# Designing a minibinder against RsbW

The target is the serine/threonine-protein kinase RsbW from Methylomagnum ishizawai.

Target sequence: MPNTPNGSAAPAQLKLNLRPDTAELEPLALAVEAFGADRDWSPALIMQINLVLEEIIVNTIDYGYPDGRAGQIEVVLEADATAIHIQIEDDADAFDPFAEAPRPDIAAVLADRPIGGLGVHLVRHYMDVCAYRRAPGRNLISLVKRLPSPASAA

Starting binder sequence: DWYLRRRYGYLAFMYFQEIEEEEEEEEEEEEEEEDFEYEFIRDEGDHYVYRFSQRGRRYLFRVYLDGRVVYERLR

The two are predicted to dock like this:
Amino acid sequence: MPNTPNGSAAPAQLKLNLRPDTAELEPLALAVEAFGADRDWSPALIMQINLVLEEIIVNTIDYGYPDGRAGQIEVVLEADATAIHIQIEDDADAFDPFAEAPRPDIAAVLADRPIGGLGVHLVRHYMDVCAYRRAPGRNLISLVKRLPSPASAA
Amino acid sequence: DWYLRRRYGYLAFMYFQEIEEEEEEEEEEEEEEEDFEYEFIRDEGDHYVYRFSQRGRRYLFRVYLDGRVVYERLR
Repeated sequence: MPNTPNGSAAPAQLKLNLRPDTAELEPLALAVEAFGADRDWSPALIMQINLVLEEIIVNTIDYGYPDGRAGQIEVVLEADATAIHIQIEDDADAFDPFAEAPRPDIAAVLADRPIGGLGVHLVRHYMDVCAYRRAPGRNLISLVKRLPSPASAA
Repeated sequence: DWYLRRRYGYLAFMYFQEIEEEEEEEEEEEEEEEDFEYEFIRDEGDHYVYRFSQRGRRYLFRVYLDGRVVYERLR
């Protein structure tokens, strides 16, 4: 008796394994777009999530793999009715992107930003929780963006 | 370069969000993100060209390699 449950058409989780190579950013962005569209995220929200992911991953590549060595970056994106949860795990050299600078406001970033990057401080602007943890041989980054309460009371 | 095109596009996106917030306040509308569209148009060598639109407002953005952003509303 084959059991083929299909109770959900949209996956509750997006999981990708990336090489530490900026060529991986396009497949990631497309996957996030599809995941968010299936969950009726606004296009602007999708772009904000992609901005955050790409900023983190570019910094991981630059500082965690400084000689271009091979490795693995795992991205897990989950969403429920109250929040978007992002976990990023890699086998890079230790690097805590959140330890360095206070958050600037977005207007100051736009006015004075030198070309080449947006800076990880923008991750703090868009995310409600940013946490870093080092485990043996791994970096783990946790990000949370809280969503407006769905119309469950309506 | 896809990578650079994308990073500069985020600068344009951030400016677009600031413009749209101002327009929503003047029109006294709730946040409306439906029909948002984004398109990379071309690489001009010293800048990238993008188009953003939402709710019938369309903008062309030119993002220069030095970080300067210039935009104009279309139509």

All structures and binding effects described here are predicted by computation, and none has been measured.

## Helix 1 and the loops and strands

Q: Round 1 applies p.Arg6Leu in helix 1 and p.Phe52Val in strand 2 to the starting binder, the first baseline. How does it fare?

A: It scores below the baseline. Binder Arg6 forms a salt bridge with target Glu54, and binder Phe52 rests against target Met47. Leucine cannot pair with a charge and valine has less reach than phenylalanine, so either could be responsible, but the variant cannot be placed reliably on the target.

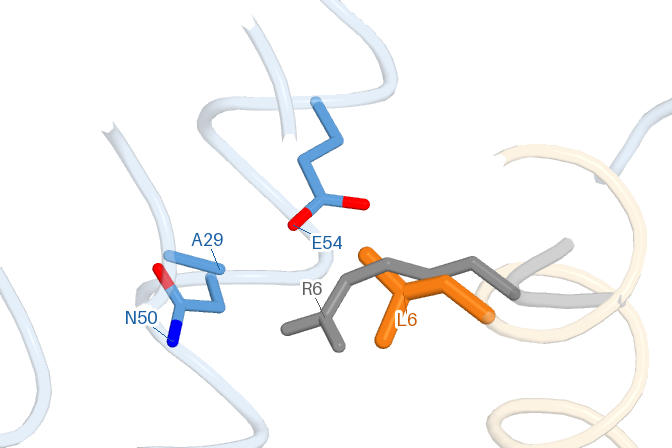
p.Arg6Leu is overlaid on the earlier pose, with the old side chain gray, the new one orange, and target Ala29, Asn50 and Glu54 blue. The close-ups each come from a single predicted structure, whose polar contacts are dashed; the text follows the consensus of the predictions, so the two can differ.

Q: What follows in round 2 from p.Tyr15Thr in helix 1 and p.Tyr64Val in strand 3?

A: Predicted affinity decreases, and the baseline stands. Binder Tyr15 lies against target Leu110 and hydrogen-bonds to its backbone, whereas binder Tyr64 has no stable target contact. Threonine may be too short to reach Leu110, though the new binding geometry is uncertain.

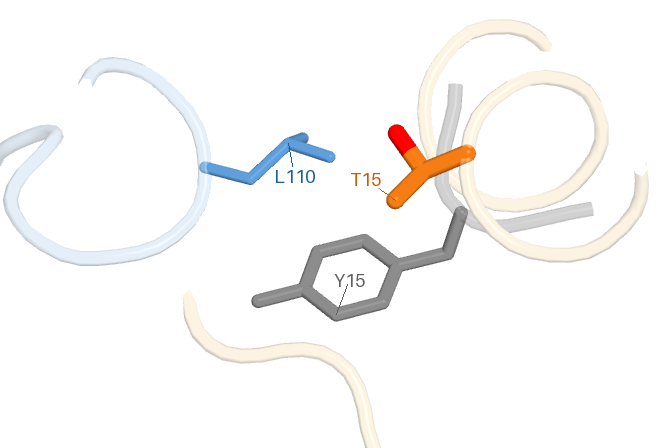
p.Tyr15Thr is overlaid on the earlier pose beside target Leu110.

Q: Round 3 pairs p.Glu21Arg in helix 1 with p.Phe36Met in a loop. What is the result?

A: The pair is favored by the calculation and becomes the baseline. Binder Phe36 contacts target Pro43 and Met47; methionine keeps both and adds target Ala44, perhaps because a flexible chain follows this nonpolar surface better than a ring. Binder position 21 has no lasting contact either way, but its charge reversal may also contribute.

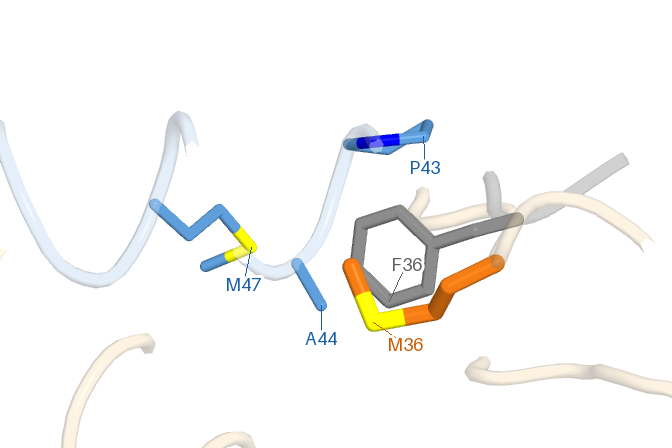
p.Phe36Met is shown with target Pro43, Ala44 and Met47.

Q: How do p.Asp66Met in a loop and p.Gly67Gln in strand 4 perform in round 4?

A: They come out far behind in the prediction and are dropped. Binder Asp66 has no steady partner on the target, binder Gly67 only grazes target Ile115, and the variant has no dependable pose. Such sparse contacts do not explain the loss, although glycine may allow a backbone shape that glutamine resists.

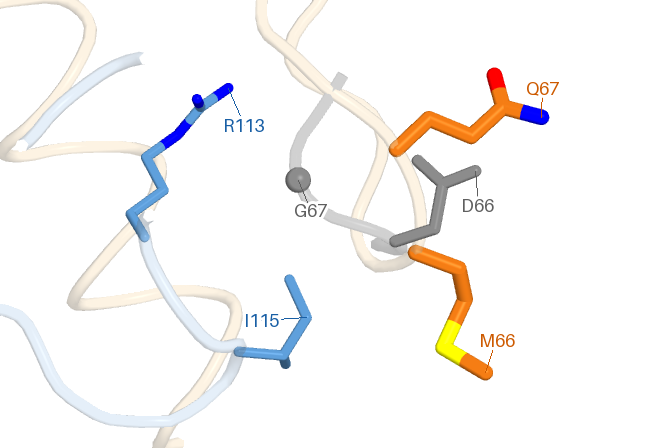
p.Gly67Gln and p.Asp66Met are overlaid on the earlier pose near target Arg113 and Ile115.

## The target-facing side of helix 1

Q: Round 5 makes two replacements in helix 1, p.Tyr3Asn and p.Tyr15Gln. What happens?

A: The combination is predicted to diminish binding greatly. In the baseline, binder Tyr3 covers target Leu25 and Val58, and binder Tyr15 covers target Leu110. Polar amides probably make poor substitutes for rings on these hydrophobic patches, but the new contacts are unresolved and the two effects cannot be separated.

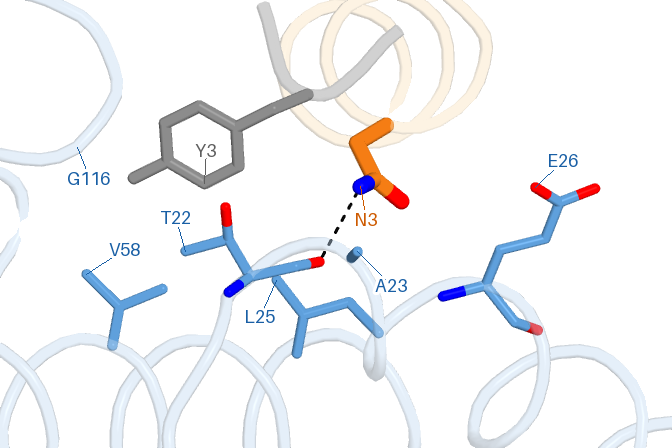
p.Tyr3Asn is shown among target residues including Thr22, Leu25 and Val58.

Q: In round 6, helix 1 receives p.Arg6Asn and p.Met14Ile. Which way does the prediction move?

A: Predicted affinity increases, and both replacements are kept. Binder Asn6 only brushes target Glu54, which loses its salt bridge to Arg6 and its hydrogen bond to binder Tyr10 but gains a salt bridge to binder Arg7. Arginine at position 6 thus appears dispensable. Binder Ile14 retains methionine's contacts with target Leu51, Leu110 and Leu122, giving up Leu118. A compact branched chain may suit this leucine cluster, though neither replacement is tested alone.

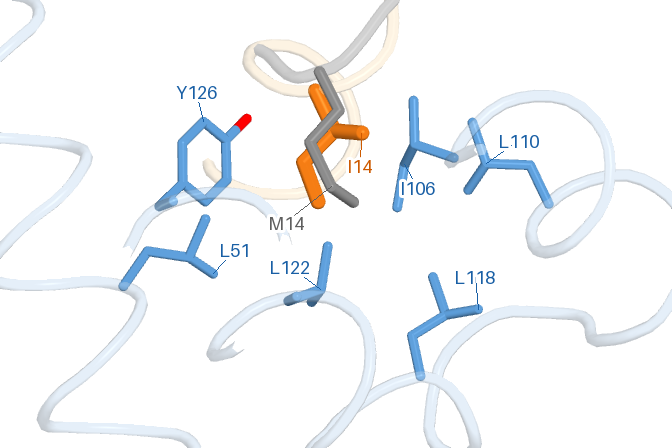
p.Met14Ile is shown among target residues including Leu51, Leu110, Leu118 and Leu122.

Q: What do p.Tyr3Glu in helix 1 and p.Gly67Asp in strand 4 do in round 7?

A: The variant scores far below the baseline. Binder Tyr3 lies against target Leu25, Glu54 and Val58, while binder Gly67 has no stable contact. No trustworthy pose emerges, but glutamate at position 3 would plausibly put a negative charge beside both nonpolar residues and another acid.

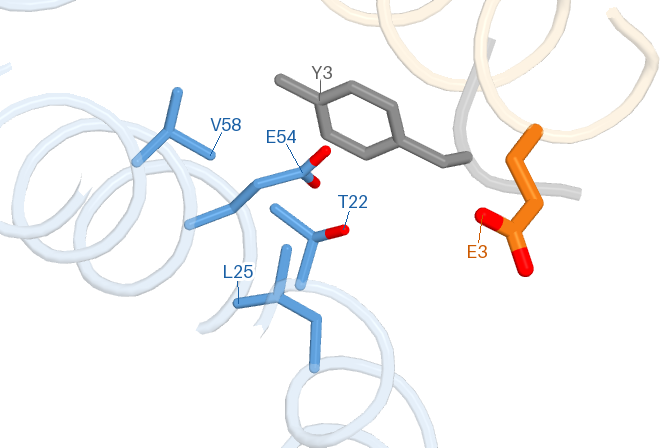
p.Tyr3Glu is shown with target Thr22, Leu25, Glu54 and Val58.

Q: Round 8 combines p.Tyr3Glu with p.Glu18Gln, further along helix 1. How does this compare?

A: It is strongly disfavored by the calculation. Binder Glu18 makes only glancing contact with target Ile106, and the variant's placement is uncertain. Since this round and the previous one both remove binder Tyr3 from its patch around target Leu25, the shared replacement is the likelier cause.

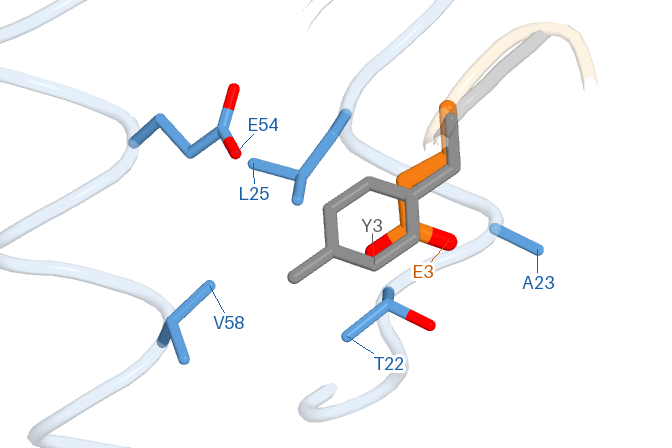
p.Tyr3Glu is overlaid on the earlier pose near target Thr22, Leu25, Glu54 and Val58.

Q: Round 9 introduces p.Gly9Met alone in helix 1. What is its effect?

A: It is predicted to boost binding and joins the baseline. Binder Gly9 scarcely reaches target Met47, whereas methionine settles against it. The added nonpolar contact, perhaps helped by methionine's greater preference for helices, seems to outweigh two losses: binder Tyr3 leaves target Val58, and binder Arg7 loses its salt bridge to target Glu55.

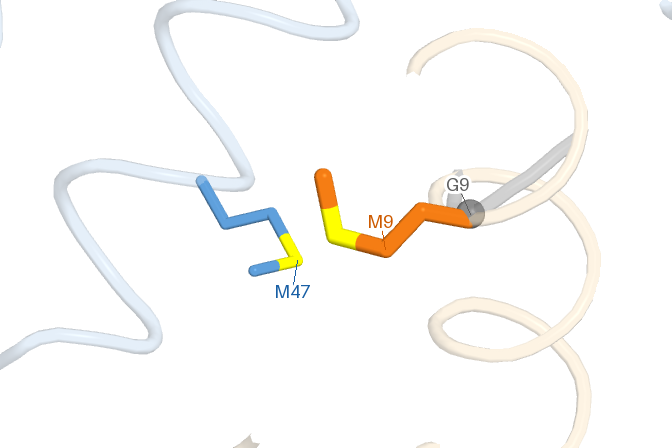
p.Gly9Met is shown beside target Met47.

Q: Where does round 10 land with p.Tyr3Glu and p.Tyr10Ser, both in helix 1?

A: It comes out far behind in the prediction. Binder Tyr3 now contacts target Thr22 and Leu25, and binder Tyr10 spans target Met47, Asn50, Leu51 and Glu54. Serine is unlikely to cover so much surface. Its share of the loss is unknown, however, because the new pose is unreliable and p.Tyr3Glu also accompanies large losses without it.

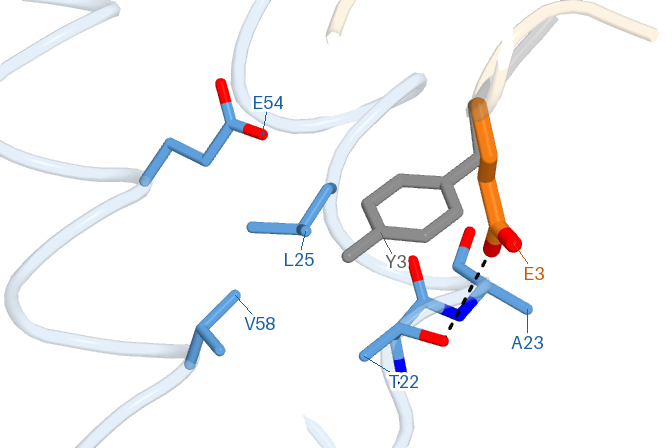
p.Tyr3Glu is shown near target Thr22, Ala23, Leu25, Glu54 and Val58.

## Around target Met47, Ile106 and Tyr126

Q: Round 11 tries p.Phe52Met in strand 2 and p.Arg68Leu in strand 4. What results?

A: Predicted affinity decreases sharply, so neither is kept. Binder Phe52 leans on target Met47 and binder Arg68 skims target Arg113, but neither new side chain holds a target contact. The rigid ring may help enclose Met47 in a way that methionine at this position does not.

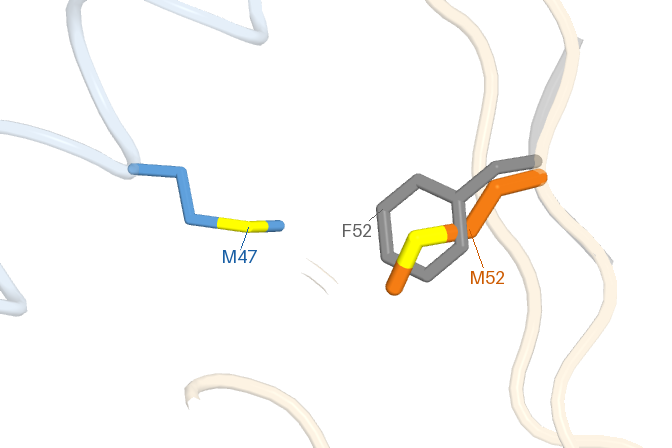
p.Phe52Met is shown with target Met47.

Q: How does the binder respond in round 12 to p.Gln17Lys in helix 1 and p.Glu30Arg in a loop?

A: It scores far below the baseline. Binder Gln17 lightly touches target Ala44, Gln48 and Tyr126, and binder Glu30 grazes target Ala154. Both replacements make the binder more positive, which may be unwelcome here, but without a reliable pose the contacts cannot settle the cause.

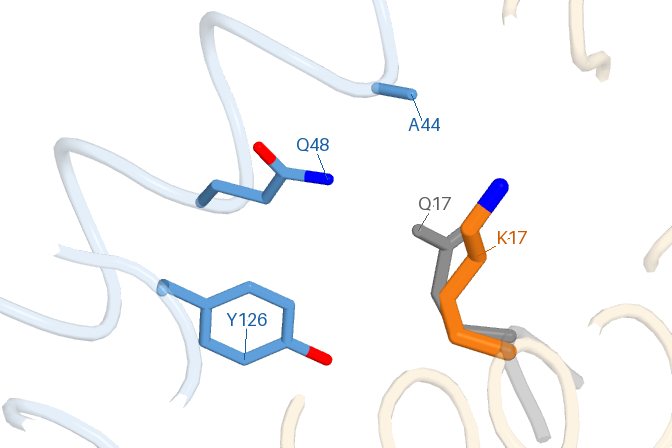
p.Gln17Lys is shown with target Ala44, Gln48 and Tyr126.

Q: Round 13 places p.Tyr15Phe and p.Glu18Phe in helix 1. What does the calculation say?

A: The pair is disfavored. Binder Phe15 preserves the contact with target Leu110, and binder Phe18 sits more fully on target Ile106 than glutamate does. Elsewhere, binder Tyr3 loses target Thr22 and binder Met36 loses target Met47, suggesting that extra local packing comes at the expense of the wider fit.

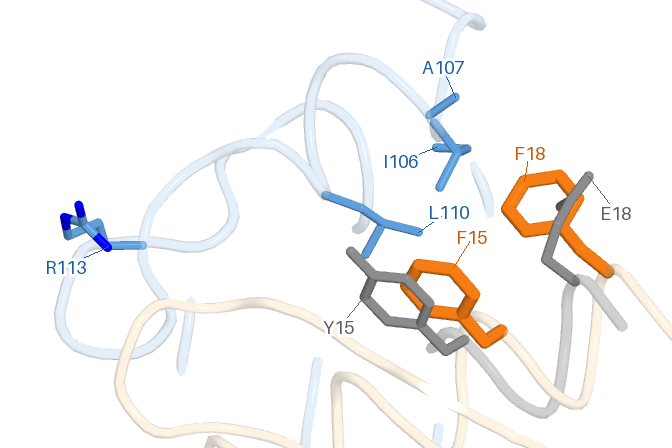
p.Glu18Phe and p.Tyr15Phe are shown with target Ile106, Ala107, Leu110 and Arg113.

Q: What comes of p.Leu11Ile and p.Gln17Glu, both in helix 1, in round 14?

A: They come out ahead in the prediction and are carried forward. Binder Glu17 hydrogen-bonds to target Gln48 and Tyr126, which glutamine only brushes; a carboxylate is a good acceptor for their amide and hydroxyl groups. Binder position 11 also shifts from target Arg113 to Ile115, and binder Arg7 regains its salt bridge to target Glu55, so the credit cannot go to one replacement.

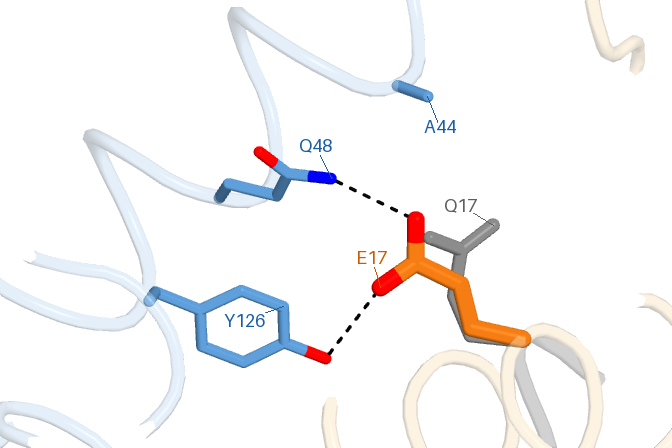
p.Gln17Glu is shown with target Ala44, Gln48 and Tyr126.

Q: Round 15 changes the same helix position with p.Glu17Arg alone. How does it fare?

A: It is predicted to diminish binding greatly. The hydrogen bonds to target Gln48 and Tyr126 disappear, leaving faint contact with those residues and target Ala44. Arginine, like the lysine of round 12, is a positively charged donor, which supports the inference that this site prefers an acceptor.

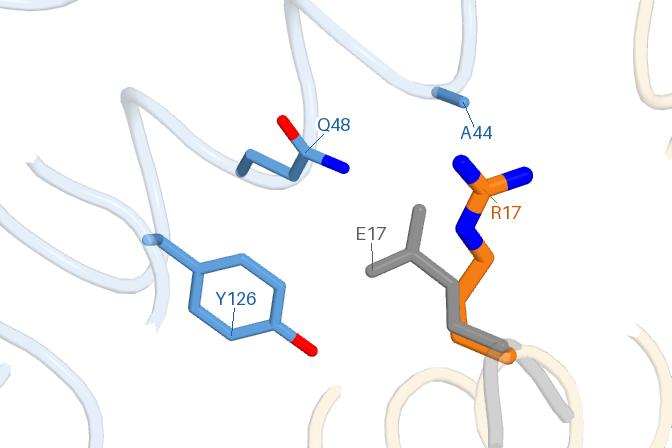
p.Glu17Arg is shown with target Ala44, Gln48 and Tyr126.

## The periphery, strand 1 and the target loop

Q: Round 16 brings p.Glu24Ala in helix 1 together with p.Glu31Val and p.Arg55Asn in loops. What is the outcome?

A: The trio scores above the baseline and replaces it. None of these binder positions steadily contacts the target before or after, so direct contacts do not explain the gain. The effect may be indirect: binder Arg7 gains a hydrogen bond to the backbone of target Gly116, binder Tyr10 reaches target Leu118, and binder Ile11 meets target Arg113.

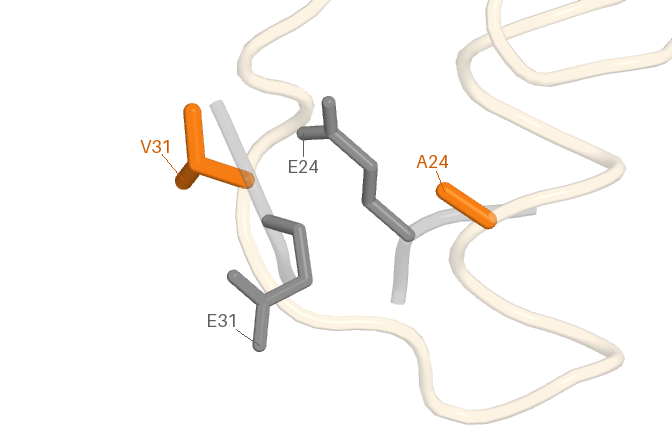
p.Glu24Ala and p.Glu31Val are shown, with no target residue close enough to draw.

Q: What does p.Tyr38Ser in strand 1 do by itself in round 17?

A: Predicted affinity decreases. Binder Tyr38 presses against target Met47, which serine hardly reaches. Binder Arg7 and Gly67 also lose their hydrogen bonds to target Gly116 and Arg113, respectively, and binder Tyr10 leaves target Leu118. The ring probably both covers Met47 and steadies the binder's orientation.

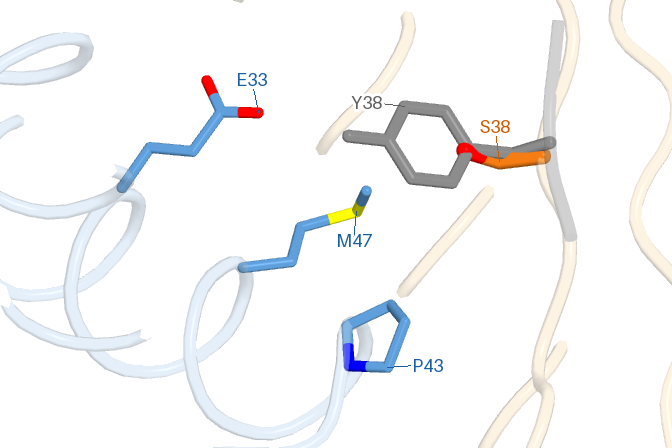
p.Tyr38Ser is shown with target Glu33, Pro43 and Met47.

Q: Round 18 combines p.Glu18Asp in helix 1, p.Tyr38Phe in strand 1 and p.Asp66Met in a loop. How do they compare?

A: They come out behind in the prediction. Binder Phe38 still covers target Met47, and binder Met66 only skims target Pro114 and Ile115, much as aspartate skims Ile115. The shorter binder Asp18 loosens the contact with target Ile106, a possible cause. Binder Ile11 trades target Arg113 for Ile115 and binder Glu17 adds packing against target Tyr126, while binder Arg7 loses its bond to target Gly116 and binder Ile14 leaves target Leu51.

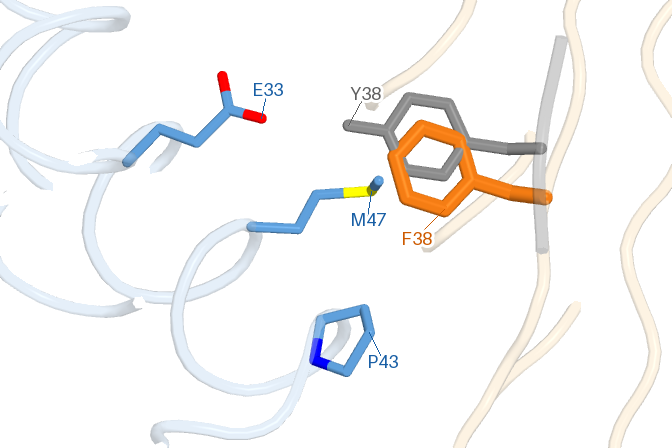
p.Tyr38Phe is shown with target Glu33, Pro43 and Met47.

Q: In round 19, p.Arg7Trp in helix 1 accompanies p.Tyr38Phe in strand 1. What happens?

A: The variant is strongly disfavored by the calculation. Binder Arg7 forms salt bridges with target Glu54 and Glu55 and hydrogen-bonds to the backbone of target Gly116. Tryptophan instead lies along target Gly116, Gly117 and Leu118. Binder Tyr3 and Tyr10 also lose target Thr22 and Leu118, respectively. Because binder Phe38 keeps target Met47, the missing charge pairing is the likelier explanation.

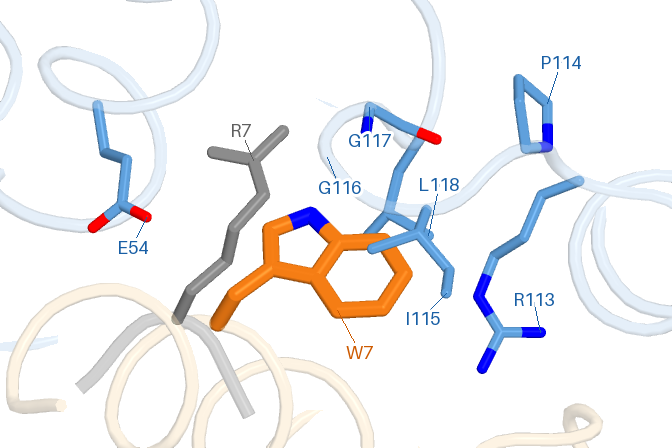
p.Arg7Trp is shown with target Glu54 and the target loop from Arg113 to Leu118.

## The whole interface

The best design is the baseline from round 16, which scores far above the start and has a confidently predicted interface. It carries p.Arg6Asn, p.Gly9Met, p.Leu11Ile, p.Met14Ile, p.Gln17Glu, p.Glu21Arg, p.Glu24Ala, p.Glu31Val, p.Phe36Met and p.Arg55Asn.

Final binder sequence: DWYLRNRYMYIAFIYFEEIEREEAEEEEEEVEEEDMEYEFIRDEGDHYVYRFSQNGRRYLFRVYLDGRVVYERLR

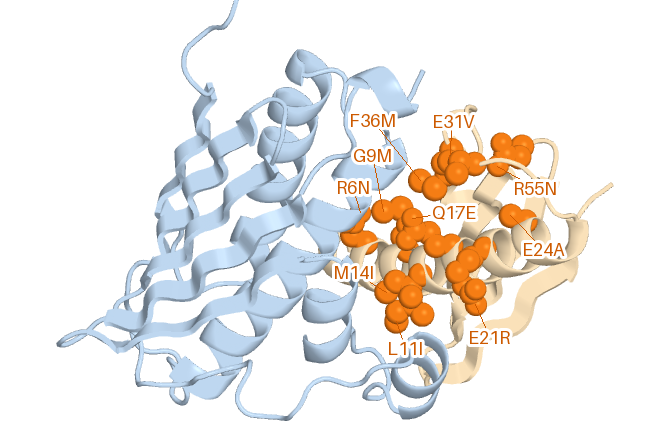
The final complex shows the target in pale blue and the binder in pale orange, with side chains that differ from the start as orange spheres.

The predictions favor a binder that surrounds target Met47 with sizeable nonpolar or aromatic side chains, here Met9, Tyr10, Phe13, Met36, Tyr38 and Phe52. Single replacements support positions 9 and 38 most directly. The favored design also has binder Trp2 and Tyr3 over target Leu25, binder Ile14 in the target's leucine cluster, and binder Tyr15 on target Leu110.

Two polar sites complete the pattern. The calculations prefer a long, positive side chain at binder position 7 for target Glu54 and Glu55, and a hydrogen-bond acceptor such as glutamate at binder position 17 for target Gln48 and Tyr126.

In the binder, the predictions argue against a positive charge at position 17 and a small polar residue at 38. With less certainty, because these replacements come in combinations, they also argue against exchanging Arg7 for an aromatic residue, removing the rings at positions 3, 10, 15 and 52, or replacing Gly67.